# Design review of a minibinder against swinepox virus protein C9

The target was the uncharacterized protein C9 of swinepox virus, and the sequence used may represent a single domain of it.

Target sequence: MNRNMWIVLSCVLYMIYICNGRDVLLYPPHKKTNKVIVKCNGYTNSTYSILYWMVGNNNTFVEQLNSDHYKEKKYNSTEKNEHMYKLRTDLIIYNITSEMEMTKLTCVLSDIYTPIKASIILNNLWSCLNTTQV

The starting design was a 92-residue helical minibinder: NHVSIKELLKRALEFLDAIKDKVTEGQKFLHEMLVARSQKVLRELEEAGEDEIDDDDERQDVLKHLDVVGDLAIVVKGDEASRRFLATVKAQ

A model of the two together, with the target as the first chain:
């Protein structure tokens, strides 16, 4: 194996690491009414990242909601593979209404410099799945 | 040497207020989240008349939150007060 091939492989792996070192992944929940859990995983290369949920088009933090319908559950991080950390924060929705199904839900990975976000509207997801037979 | 969670939250809010006009656009959501969560936990402690958090998982979550406040304060101000705050949080 020549030196140029090792250099190219190292650069490609480093570029993949940089591009994929920070990410936010949402896992679509099953439709139900009593308790819906929207799972969010955050992947980060820093120890000072936090992962949290915002609700609505005005991006209201779950901490600022006075609602029995929305709760967050944060899990302890996480696998450490040479500065790689996995965070998980679930948005738990109790007694979901049709209006709440239309509400934008945004998961945010914030570090000291830049945020990464992923959003979902449950009605859009669930309506798409129901129309797959058409 | 021991500093209560309630006192650490008060200090965290003081640091967050001191840096609010100095954070970058990329730091604004983080700053807002840190303020909102610090205020909520502090309000809950004050309403309960408590200085500490008994549940170990909740306590560790709040300490991780305070660690992030300290890290942001160091990046934005980088003064001895910020370093002492972070050191105090890590000593808990």
């Amino acid at each position: 194996m020549n030196r140029n091939m090792w250099i190219v492989l190292s650069c490609v792996l480093y570029m993949i690491y940089i591009c994929n070192g920070r990410d936010v992944l949402l896992y679509p929940p099953h439709k139900k009414t009593n308790k819906v859990i929207v799972k969010c995983n955050g992947y980060t290369n820093s120890t000072y990242s936090i992962l949290y949920w915002m609700v609505g088009n005005n991006n209201t933090f779950v901490e600022q909601l006075n609602s029995d319908h929305y709760k967050e559950k944060k899990y302890n991080s996480t696998e450490k593979n040479e500065h790689m950390y996995k965070l998980r924060t679930d948005l738990i929705i109790y007694n979901i209404t049709s209006e709440m199904e239309m509400t934008k839900l945004t998961c945010v990975l914030s570090d000291i410099y830049t945020p990464i976000k992923a959003s979902i509207i449950l009605n859009n997801l669930w309506s798409c799945l129901n129309t797959t037979q058409v | 040497n021991h500093v209560s969670i309630k006192e650490l939250l008060k200090r965290a809010l003081e640091f967050l207020d001191a840096i609010k006009d100095k954070v970058t656009e990329g730091q604004k959501f983080l700053h807002e989240m840190l303020v909102a969560r610090s205020q909520k936990v502090l309000r809950e402690l004050e309403e309960a008349g408590e200085d500490e958090i008994d549940d170990d998982d909740e306590r560790q979550d709040v300490l991780k939150h305070l660690d992030v406040v300290g890290d942001l304060a160091i990046v934005v101000k980088g003064d001895e007060a910020s370093r002492r705050f972070l050191a105090t949080v890590k000593a808990q």

All structures and binding outcomes here were computed, not measured.

In the starting model, binder helix 2 supplied most of the interface. Its Gln27 hydrogen-bonded to the backbone of target Ile112, Phe29 lay against target Lys117, and Leu30 rested on target Ile50, Ser110 and Ile112. Binder Glu32, Met33, Ala36 and Lys40 covered a patch formed by target Tyr52, Phe61, Glu63 and Gln64, while binder Arg37 made a salt bridge to that glutamate. From helix 3, Val68 and Asp71 met target Tyr48, and Val75 met target Ile112.

## Helix 3 and the amino terminus

The D56E+D61Q candidate was built from the starting design and was predicted to bind neither more nor less strongly. Binder position 56 had no steady target contact in either form. Binder Asp61 had only grazed target Lys74, whereas the longer Gln61 lay against Lys74 and Tyr75 and hydrogen-bonded to Asn76 and the Tyr75 backbone. Other hydrogen bonds appeared, but helix 2 lost some packing, which may have offset the gains. The starting design remained the running best.

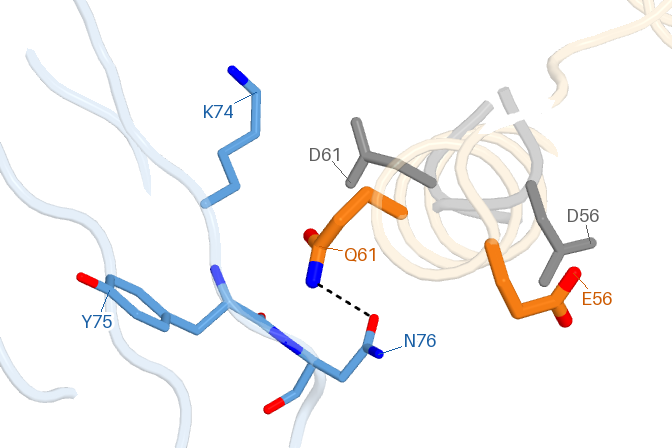
D56E+D61Q is shown near target Lys74, Tyr75 and Asn76, with old side chains in gray, new ones in orange and target residues in blue. The close-ups each come from a single predicted structure, whose polar contacts are dashed; the discussion ignores those that don't recur across predictions.

Bearing N1Q, the binder was predicted to hold the target with about the same strength. Neither amide made a lasting target contact from this terminal loop, and the substitution was not kept.

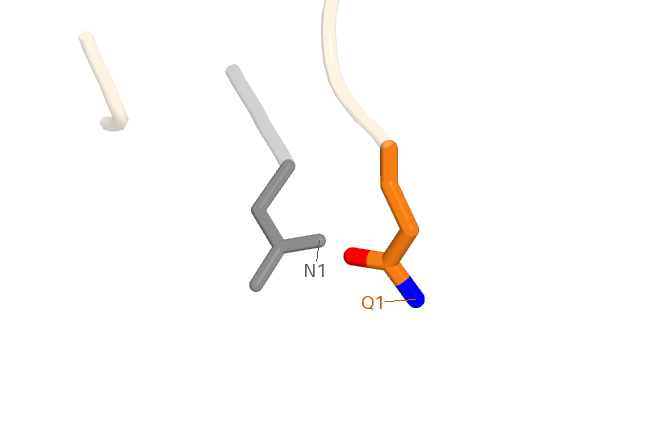
N1Q is shown with no target residue close enough to draw.

## Helix 2 and the loop beyond it

The model estimated that Q27N diminished binding. Binder Gln27 had both touched target Ile112 and hydrogen-bonded to its backbone. Asparagine carries the same amide on a shorter chain and may have fallen short of that backbone, although the candidate gave no reliable pose to confirm this.

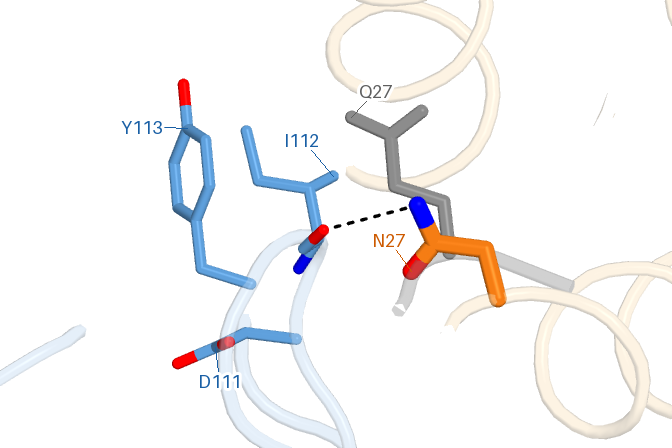
Q27N is shown beside target Asp111, Ile112 and Tyr113.

Built from the running best, M33W+A36T came out as neither a stronger nor a weaker predicted binder. Binder Met33 had contacted target Tyr52, Phe61 and Glu63, and binder Ala36 had met target Gln64. Both substitutions added bulk, but the pose was too uncertain to show how it was accommodated. Neither was carried forward.

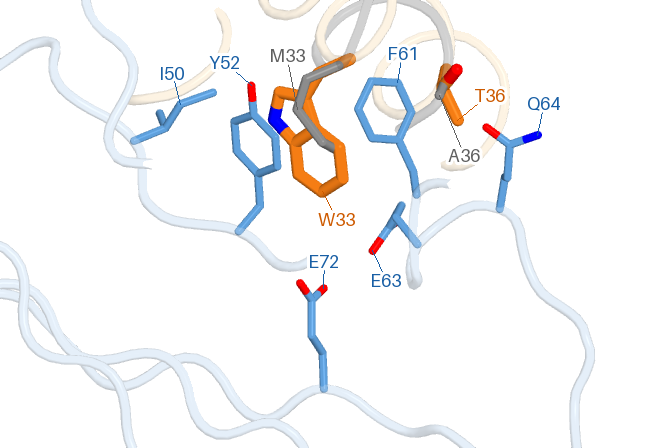
M33W+A36T is shown with target residues including Tyr52, Phe61, Glu63 and Gln64.

With R37H, the binder was expected to bind less strongly. Binder Arg37 had paired with target Glu63 despite sitting near the like charge of target Lys74. Histidine is shorter and mostly neutral, so it plausibly gave up both reach and charge pairing, but its placement was unresolved.

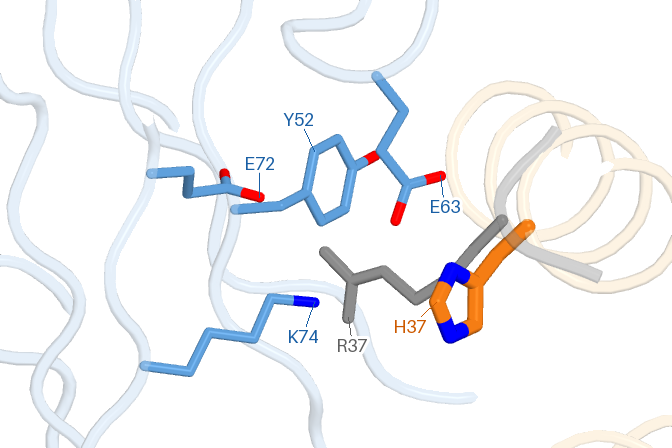
R37H is shown among target Tyr52, Glu63, Glu72 and Lys74.

By the model's estimate, E50D left binding essentially unchanged, and it was set aside. Neither acid engaged the target steadily from this binder loop. Contacts shifted elsewhere, including loss of the salt bridge between binder Arg37 and target Glu63, which suggested that the bridge alone did not account for the value of arginine.

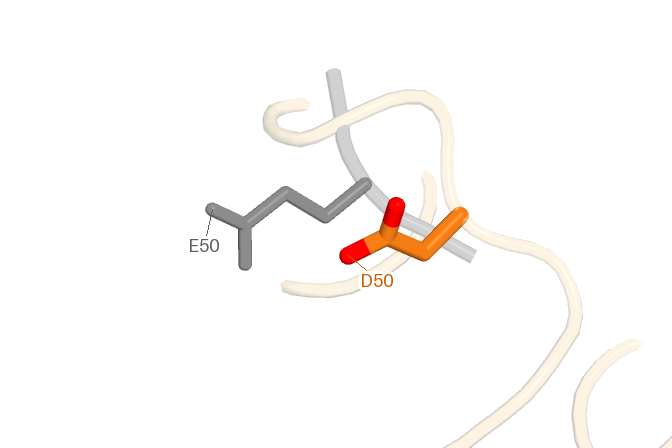
E50D is shown without target residues, none being near enough to draw.

The L34N candidate was predicted to be a weaker binder than the running best. Binder Leu34 had only brushed target Ile50, and no dependable pose emerged with asparagine, so direct contacts did not explain the result. A polar residue with low helix propensity may have unsettled helix 2 or its packing within the binder.

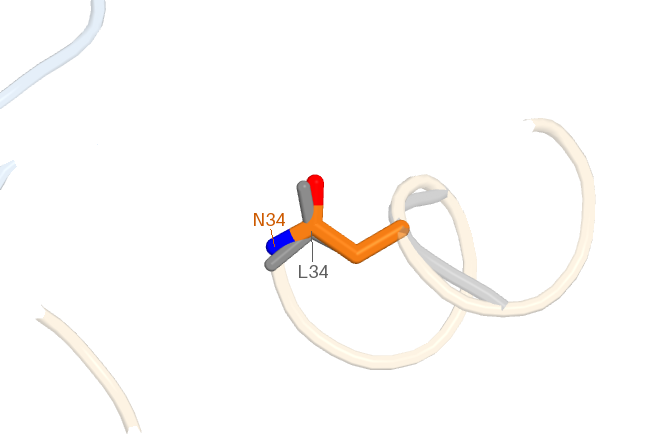
L34N is shown with the old binder laid onto the new pose and no target residue close enough to draw.

Carrying F29D+M33V, the binder had about the same computed binding strength. Binder Asp29 replaced the aromatic contact with target Lys117 by a salt bridge to it. The smaller binder Val33 kept target Tyr52 and Phe61 but no longer reached Glu63. The substitutions may each have been neutral or may have cancelled out, and neither was retained.

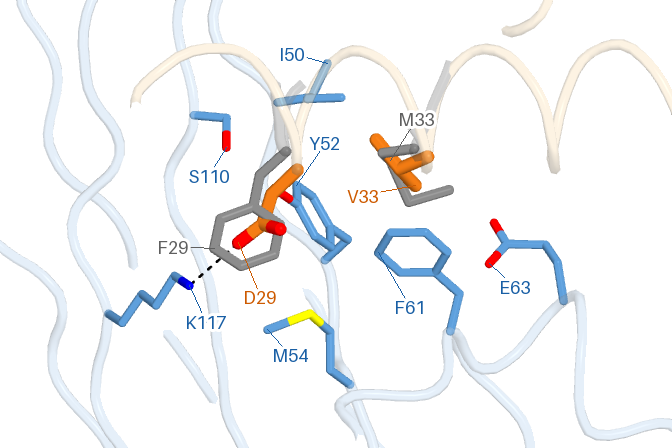
F29D+M33V is shown with target residues including Tyr52, Phe61, Glu63 and Lys117.

The model indicated that A36W weakened binding. Binder Ala36 had sat against target Gln64, and the tryptophan could not be placed with confidence. Since threonine had been tolerated there alongside M33W, a reasonable inference was that the site had room for a small side chain but not an indole ring.

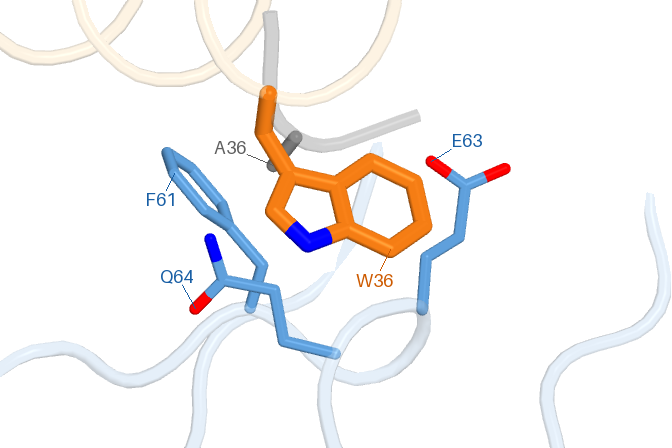
A36W is shown next to target Phe61, Glu63 and Gln64.

The F29L candidate was made from the running best, still the starting design, and was predicted to be the stronger binder by a wide margin. Where binder Phe29 had leaned on target Lys117, Leu29 settled against target Met54, Phe61 and Pro115. The branched aliphatic side chain probably fitted this hydrophobic patch better than phenylalanine or aspartate, both of which had engaged the lysine instead. This candidate became the running best.

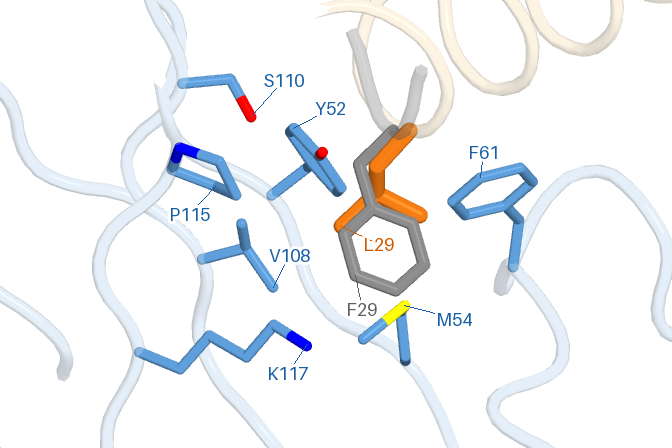
F29L is shown with target residues including Met54, Phe61, Pro115 and Lys117.

## Helix 3 against target Lys74 and Tyr48

With D61N added, the binder was predicted to bind more strongly. In the Leu29 background, binder Asp61 had formed a salt bridge with target Lys74, whereas Asn61 hydrogen-bonded to that residue's backbone. An amide can donate a hydrogen bond as a carboxylate cannot, which may have suited this strand, though glutamine had brought no net gain earlier alongside D56E. Despite some lost packing at binder Leu30 and Val68, D61N joined F29L in the running best.

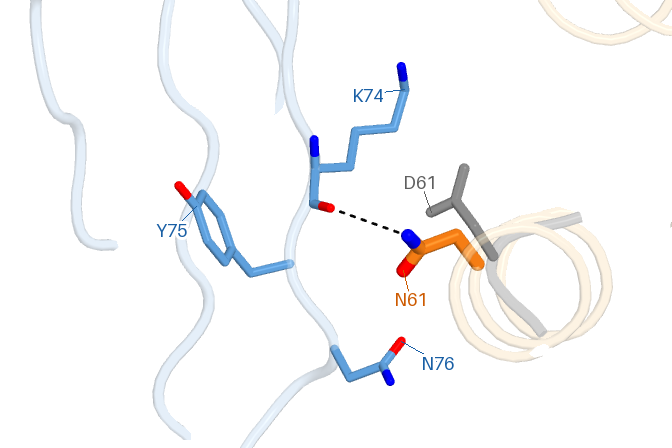
D61N is shown beside target Lys74, Tyr75 and Asn76.

The model estimated that A18M+N61Q reduced binding. Binder position 18, in helix 1, had no steady target contact before or after. Binder Gln61 traded the backbone bond to target Lys74 for packing on that residue and hydrogen bonds to Asn76 and the Tyr75 backbone. Meanwhile, target Ile112 lost its hydrogen bond from binder Gln27 and its contact with binder Leu30. Those losses may have mattered, but they could not be assigned to either substitution, and the pair was dropped.

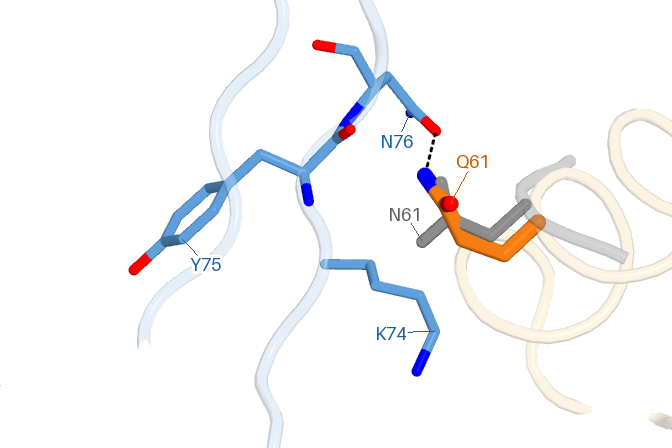
N61Q from the A18M+N61Q candidate is shown with target Lys74, Tyr75 and Asn76.

Built from the same running best, N61Q+D71M was the stronger predicted binder. This time binder Gln61 preserved the backbone bond to target Lys74 and also lay against it. Binder Met71 touched target Tyr48 and Ile112, as Asp71 had, and binder Asp67 and Lys90 gained contacts with the same tyrosine. Methionine plausibly suited these largely nonpolar neighbours better than a charged residue, although D71M was never tested alone. Both substitutions were carried forward.

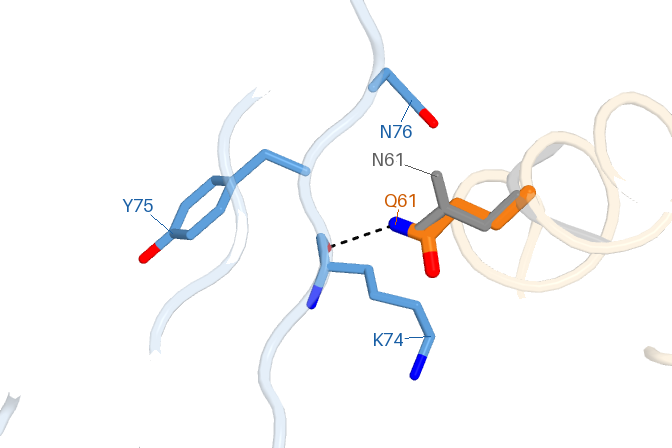
N61Q from the N61Q+D71M candidate is shown with target Lys74, Tyr75 and Asn76.

## Helix 2 against target Glu63

Bearing M33K, the binder showed little change in predicted strength. Binder Lys33 kept methionine's contacts with target Tyr52 and Phe61 and added a salt bridge to Glu63. However, it approached the positive charge of target Lys74, and binder Arg37 lost its own bridge to target Glu63. One charge pair appeared to have replaced another, and Met33 stayed.

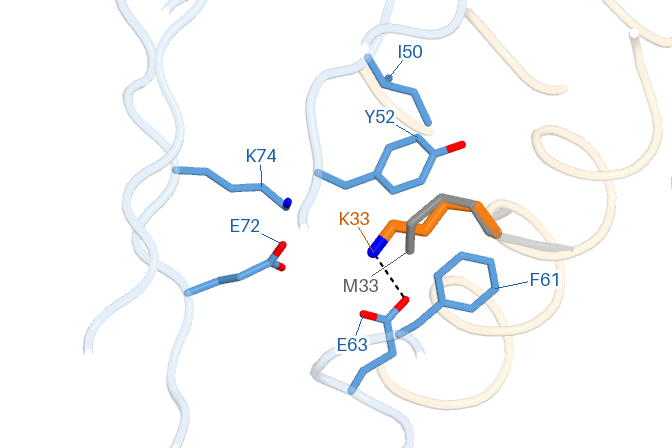
M33K is shown with target residues including Tyr52, Phe61, Glu63 and Lys74.

## The interface as a whole

The best design overall differed from the start by F29L+D61Q+D71M. It was predicted to bind far more strongly than the starting design, with a confidently modelled interface.

Final sequence: NHVSIKELLKRALEFLDAIKDKVTEGQKLLHEMLVARSQKVLRELEEAGEDEIDDDDERQQVLKHLDVVGMLAIVVKGDEASRRFLATVKAQ

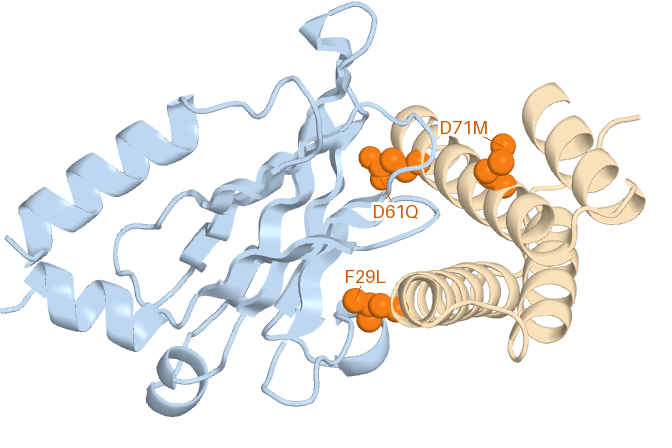
The final complex is shown with the target in pale blue, the binder in pale orange and side chains that differ from the start as orange spheres.

The predictions most clearly favored leucine at binder position 29, which in the final model lay among target Tyr52, Met54, Phe61 and Val108. Elsewhere on helix 2, they favored glutamine at 27 to reach the target Ile112 backbone, leucine at 34, a small residue at 36, and arginine at 37 facing target Glu63 and Glu72. Binder position 33 appeared tolerant. Binder Leu30, Leu72 and Val75 surrounded target Ile112 but were never varied.

On helix 3, the favored designs had an amide at position 61 bonded to the target Lys74 backbone, and the best paired Gln61 with a nonpolar Met71 against target Tyr48 and Ile112. The predictions argued against a shorter amide at binder position 27, asparagine at 34, a bulky ring at 36 and histidine at 37. They also gave no reason to add hydrogen bonds or salt bridges at the expense of existing helix 2 contacts.